The starting design is a 70-residue helical minibinder that lays its first and third helices against a coiled-coil protein from Legionella. A structure prediction model, and no laboratory experiment, is the source of all the structures and binding effects described here.

Target sequence: MDTNIELNAMNPSESRSNEEIGTTDEVVNATSEDVYKYQKISLLIPKLITTIEQIEMLDQNTEMNIELKKSRKRLASIVIDNTSPNAEDIKEFTDSLSSALYGLSTGMSLIDMRGMIPEKKNRAVDLFADISLIQEDIVKLAS

Starting binder sequence: SQEEIARALKKYKEKRQVFNYYDNKVDEYRETGASEEFVKEFMENEDGPFVKARKADYEARQAYIEALEQ

Computed backbone of the complex, before any changes:
Amino acid sequence: MDTNIELNAMNPSESRSNEEIGTTDEVVNATSEDVYKYQKISLLIPKLITTIEQIEMLDQNTEMNIELKKSRKRLASIVIDNTSPNAEDIKEFTDSLSSALYGLSTGMSLIDMRGMIPEKKNRAVDLFADISLIQEDIVKLAS
Amino acid sequence: SQEEIARALKKYKEKRQVFNYYDNKVDEYRETGASEEFVKEFMENEDGPFVKARKADYEARQAYIEALEQ
Repeated sequence: MDTNIELNAMNPSESRSNEEIGTTDEVVNATSEDVYKYQKISLLIPKLITTIEQIEMLDQNTEMNIELKKSRKRLASIVIDNTSPNAEDIKEFTDSLSSALYGLSTGMSLIDMRGMIPEKKNRAVDLFADISLIQEDIVKLAS
Repeated sequence: SQEEIARALKKYKEKRQVFNYYDNKVDEYRETGASEEFVKEFMENEDGPFVKARKADYEARQAYIEALEQ
């Protein structure tokens, strides 16, 4: 009778060392600090989306905005409501965010403000600064 | 409250899904050869579904951000 096996599997107090690396089917817990960091970064993602969208609205020139739109869509697809992420959830979050931020940097470098009237140009400069500050905050939180 | 945050997030996700549908329509129009003037009118029509969905998504997203910051 294998009831003891089931009771051992239900024992939540048993901890495992990091030396169990390589077990493919086991869920690896994230640390409380990693969970806290990525929850804080998740708050910043909607703010990035808002700022990117405001840049797209200044000049709806599709060719200049292609990379910004891709970055906004990547950011919008990131899961931000996971209150108990495991290590794989955090890795997927980090990889998706890194890809989106790389695309965002590319998209911002492609924006040509020379065709904008002064009011739009001033607004674009302010929005670029806002994005840079949010990106710095994300990098600091992730470090 | 966590209930308020959950409600705001649910509403934001719902509005985001609607906006994504119309934003993807823009991509489809371009891929199938629609003129840039047609696409621009679709995206700028204040009474059309694109602008309405964009505004609803923006408002729900801001409400979610505000709920989180309380």

On helix 1, the binder's D23, N24 and D27 face a basic patch made of the target's K69, R72 and K73. The binder's R30 hydrogen-bonds to target T62, R16 sits against target A76, and L9 and K13 reach target D81. Helix 3, from R54 to E69, follows the target helix that carries L43, P46, K47, I49, T50, E53 and M57. Each trial makes one replacement in the incumbent, meaning the best design so far, and is judged against it.

The first trial is R54K, in helix 3, and predicted affinity decreases sharply. The binder's arginine lies against the target's E53 and M57, whereas with lysine the model cannot place the binder reliably. Since the positive charge is kept, the broad, flat guanidinium group or its extra reach probably matters. R54 stays.

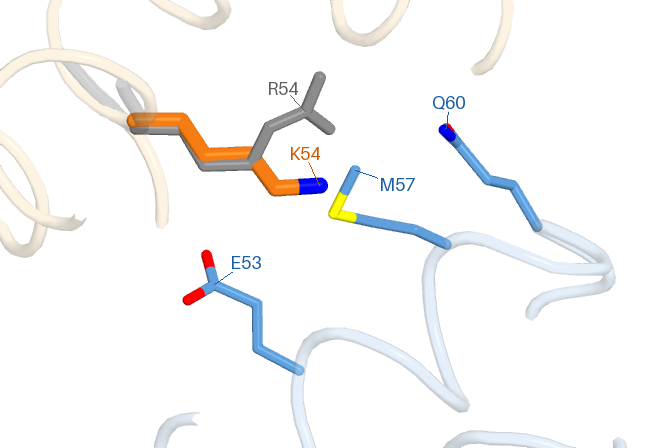
R54K, laid onto the earlier design's pose, is shown with target E53, M57 and Q60, with the old side chain in gray, the new one in orange and the target's residues in blue. Only one of the repeated predictions is pictured each time, with dashes for its possible hydrogen bonds; some don't hold up in repeat predictions, and the text doesn't count them.

Trial 2, R61V, is predicted to impair binding severely. From the middle of helix 3, the arginine rests on the target's P46 and I49, hydrogen-bonds to T50 and forms a salt bridge with E53. Valine is short and has no polar group, so it presumably cannot stand in for these interactions. No dependable binding arrangement emerges, and the arginine is kept.

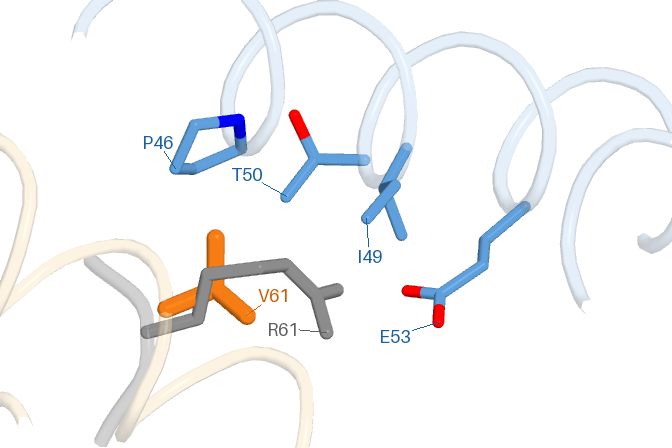
R61V is shown with target P46, I49, T50 and E53.

With R30L, on helix 1, trial 3 outperforms the incumbent in silico. The arginine hydrogen-bonds to and leans on T62, in a target loop, while the leucine only grazes it. The contacts do not explain the gain, although removing a positive charge near the target's basic patch could help. L30 is carried forward.

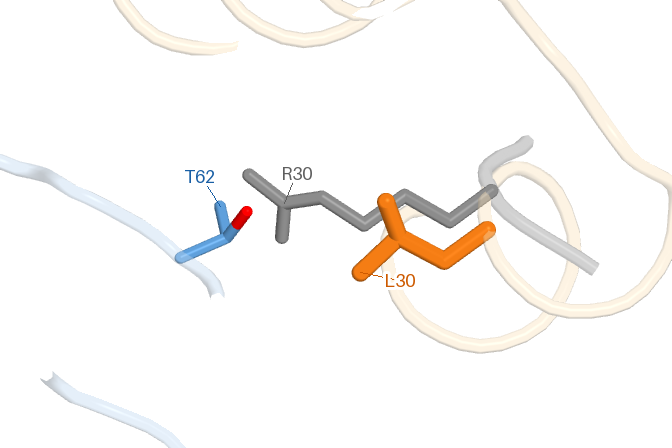
R30L is shown with target T62.

Trial 4 makes the replacement R61Q, and predicted affinity decreases steeply. Glutamine can donate hydrogen bonds, but it is shorter than arginine and cannot form the salt bridge with target E53. As with valine, the model finds no convincing placement. The two results suggest that spanning the target's P46, I49, T50 and E53 takes length and charge together. The incumbent stands.

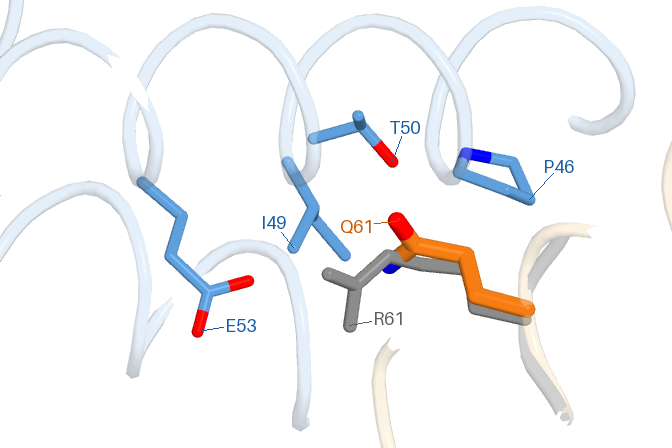
R61Q, laid onto the earlier design's pose, is shown with target P46, I49, T50 and E53.

In trial 5, N20D is predicted to improve binding. Neither the asparagine nor the aspartate holds a steady contact with the target in this comparison, so no direct interaction accounts for the result. The position is one turn from the binder's D23 and N24 on helix 1, and an added negative charge there may suit the target's nearby lysines and arginine. D20 joins the incumbent.

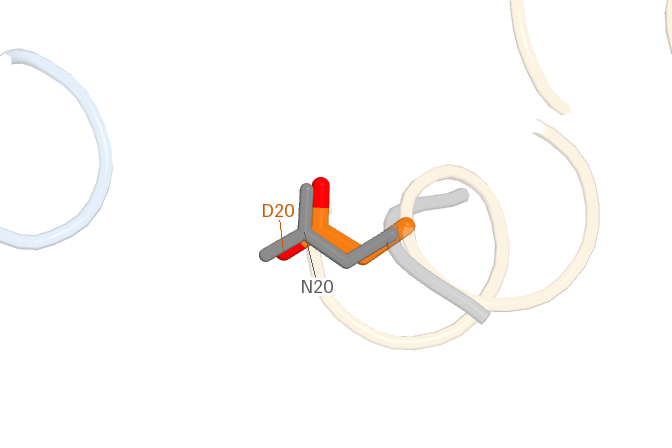
N20D is shown alone, as no target residue is close enough to be drawn.

L30F, the sixth trial, underperforms in silico. In the current incumbent the binder's leucine rests against target T62, and the phenylalanine does the same. The larger, stiffer ring gains no new partner and may fit less comfortably beside the loop, though the contacts alone do not show why. Leucine remains.

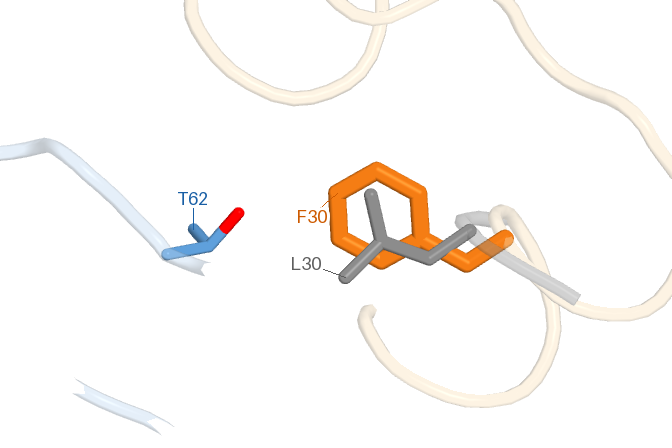
L30F is shown with target T62.

Trial 7 moves to helix 2 with M43Q, which brings a large decrease in predicted affinity. The binder's methionine only brushes the target's Q60 and T62, and glutamine makes no lasting contact. The effects spread further: D23 loses its backbone hydrogen bond to target K69, L30 leaves target T62, and R54 leaves target M57. I infer that the hydrophobic methionine helps hold this end of the binder in shape, a job a polar amide does poorly. M43 is retained.

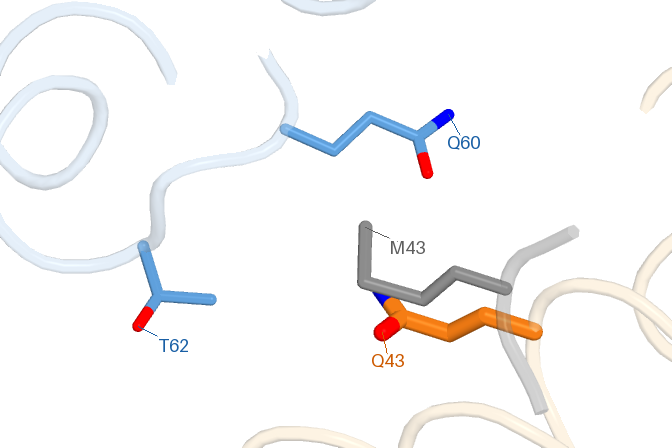
M43Q is shown with target Q60 and T62.

Trial 8 puts R16Y into helix 1 and outperforms the incumbent in silico by a wide margin. Of the target's residues, the arginine rests on A76 alone, while the tyrosine covers both A76 and I80. Its neighbors settle in too, with the binder's Y12 and K13 meeting target I80 and F19 lying against target R72. Meanwhile L9 and K13 give up their contacts with target D81. An aromatic ring probably suits this nonpolar surface better than a charged group, and it also removes a positive charge near the basic patch. Y16 is carried forward.

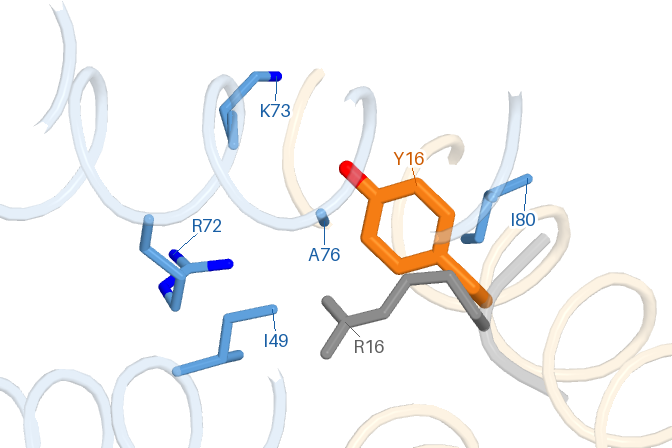
R16Y is shown with target I49, R72, K73, A76 and I80.

Next comes E69D, at the end of helix 3, and trial 9 leaves predicted affinity essentially unchanged. The binder's glutamate touches the target's L43 and forms a salt bridge with K47. Aspartate, shorter by one methylene, maintains neither. These contacts at the rim, likely exposed to solvent, seem to contribute little. With nothing gained, E69 stays.

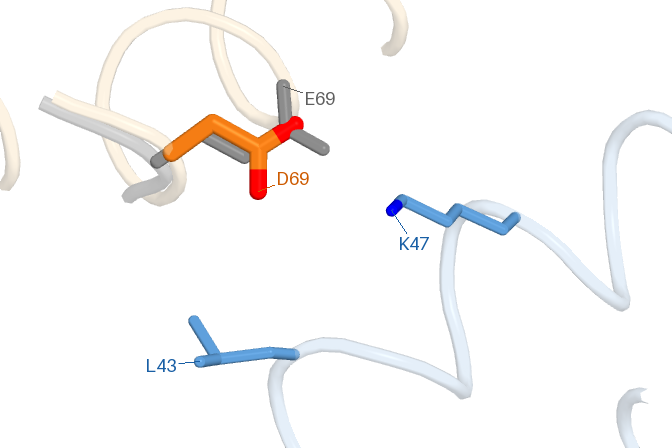
E69D is shown with target L43 and K47.

The tenth trial, Y12R, is predicted to impair binding greatly. The tyrosine on helix 1 sits against target I80, whereas the arginine merely skims the target's I49, A76 and I80. A flexible, charged side chain is probably a poor cover for these hydrophobic residues, which agrees with the result one turn away at position 16. The incumbent keeps Y12.

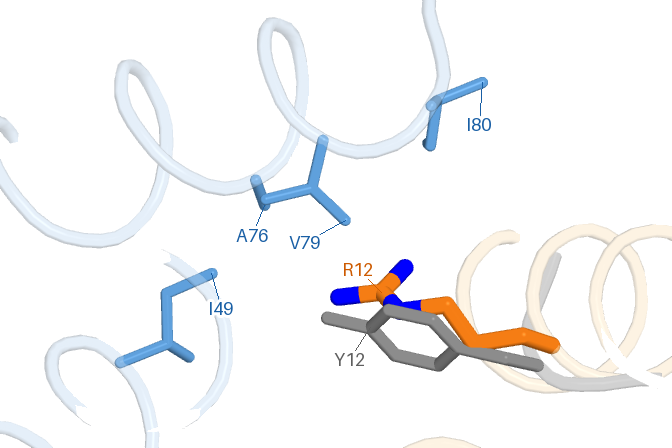
Y12R is shown with target I49, A76, V79 and I80.

For R54A, in trial 11, predicted affinity decreases. Alanine is too short to reach the target's E53 and M57, and on the other contact helix F19 slips off target R72 and L30 off target T62. The penalty is smaller than for lysine, but the incumbents differ, so the two cannot be ranked directly. Both results are consistent with arginine's particular shape helping to seat the binder, and R54 is kept.

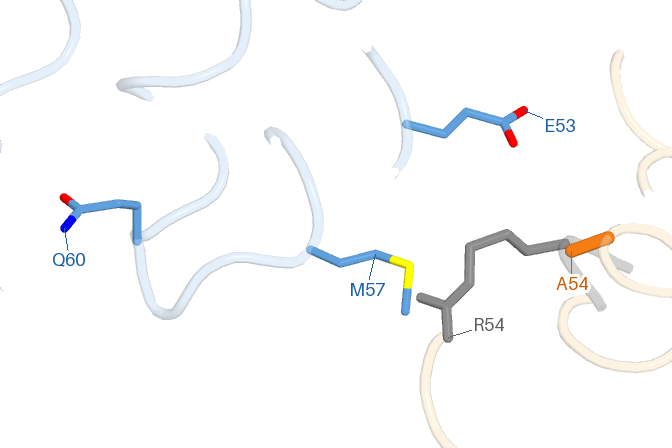
R54A is shown with target E53, M57 and Q60.

Trial 12 introduces D23W on helix 1 and underperforms badly in silico. The aspartate forms salt bridges with the target's K69 and R72, and also lies against K69 with a backbone hydrogen bond to it. Tryptophan drops these polar interactions and rests on the target's E56, M57 and K69. The binder's Y64 picks up target V79, but F19 loses target R72, L30 loses T62 and R54 loses E53. The bulky ring seems to push the surrounding interface out of place. D23 remains.

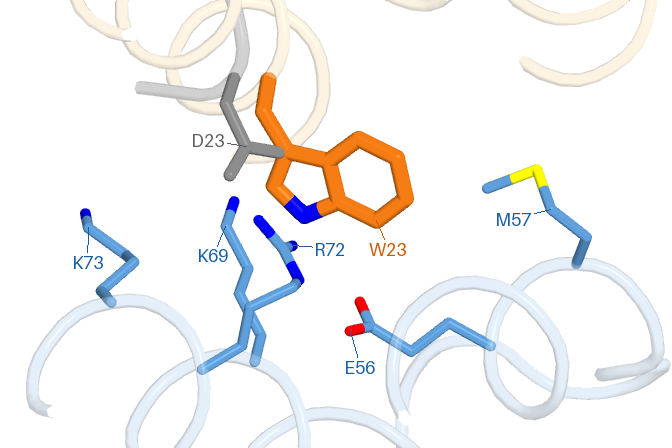
D23W is shown with target E56, M57, K69, R72 and K73.

D23S, in trial 13, performs about as well as the incumbent in silico. Serine gives up the salt bridges but keeps the backbone hydrogen bond to target K69 and also hydrogen-bonds to that residue through a side chain. Again the binder's Y64 gains target V79 and F19 loses target R72. The charge at this position therefore looks dispensable, and the tryptophan result more likely reflects bulk or lost hydrogen bonding. The incumbent continues with aspartate.

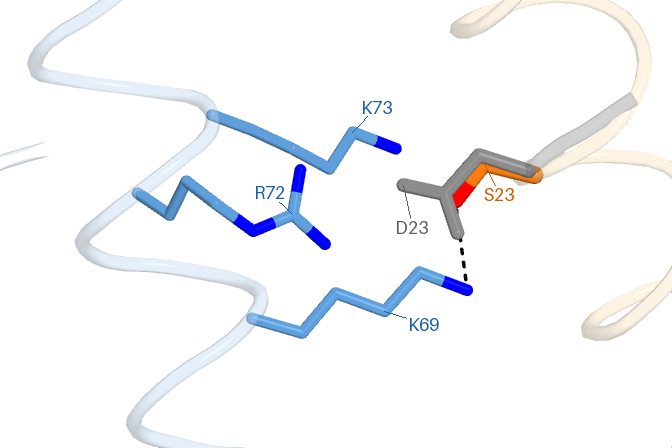
D23S is shown with target K69, R72 and K73.

In trial 14, L9P causes a marked decrease in predicted affinity. The binder's leucine makes only glancing contact with target V79, and proline makes none that persists. The binder shifts, however: Y12, K13 and Y16 all leave target I80, and K13 regains its salt bridge with target D81. Proline lacks the backbone amide hydrogen that a helix needs, so it probably distorts the stretch of helix 1 that presents those residues. L9 is retained.

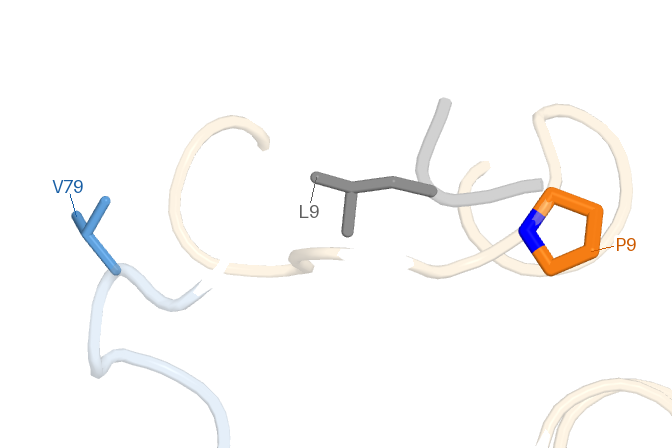
L9P is shown with target V79.

Trial 15, K13M, has no appreciable effect on predicted binding. The lysine on helix 1 lies against target I80 and hydrogen-bonds to its backbone, and methionine preserves only the packing. The long nonpolar portion common to both side chains appears to be enough, or else it offsets the lost hydrogen bond. K13 stays.

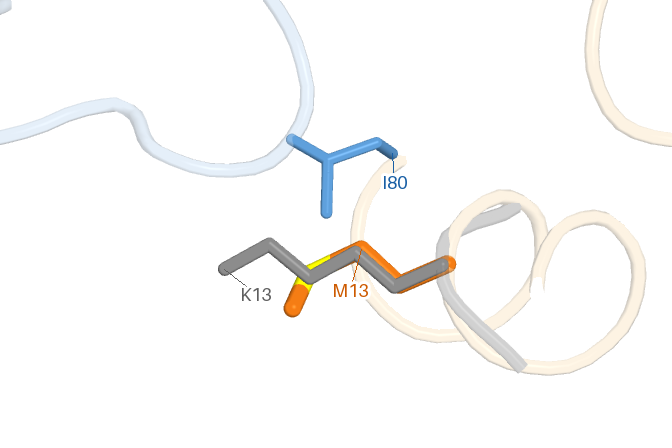
K13M is shown with target I80.

With E44P, in helix 2, trial 16 is predicted to impair binding. The binder's glutamate just reaches target Q60, and proline has no stable contact. Elsewhere D27 comes to rest on target K69 and Y64 on target V79, so the contacts give no clear reason for the decline. Strain from a proline in the helix is a plausible cause. E44 is kept.

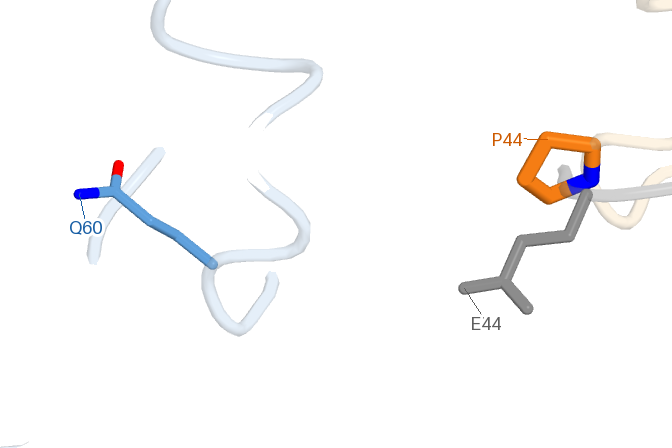
E44P is shown with target Q60.

The best design overall is the incumbent from trial 8, which carries R30L, N20D and R16Y. It far outperforms the starting design in silico, and its interface is predicted with confidence. In this model the binder's D20 forms a salt bridge with target K73, which supports the electrostatic reading of N20D even though that contact is not steady when the replacement is first made.

Final binder sequence: SQEEIARALKKYKEKYQVFDYYDNKVDEYLETGASEEFVKEFMENEDGPFVKARKADYEARQAYIEALEQ

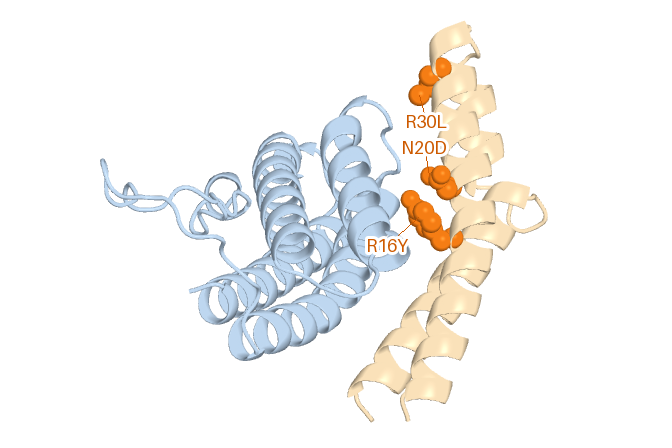
The whole final complex is shown with the target in pale blue, the binder in pale orange and the side chains that differ from the start as orange spheres.

For this target, the predictions favor aromatic side chains at binder positions 12 and 16, covering the hydrophobic surface around the target's A76 and I80, with either lysine or methionine at 13. Facing the target's K69, R72 and K73, they favor an acidic or polar stretch, with aspartate at 20 and a small hydrogen-bonding residue, aspartate or serine, at 23. Beside target T62, leucine at 30 does better than arginine or phenylalanine. On helix 3 they favor arginine at 54, over the target's E53 and M57, and at 61, across P46, I49, T50 and E53, while the salt bridge from position 69 appears optional. The models argue against replacing either of those arginines, even with lysine at 54, and against arginine in place of the tyrosines at 12 and 16, a bulky ring at 23, a polar substitute for the binder's M43, or proline at helical positions 9 and 44.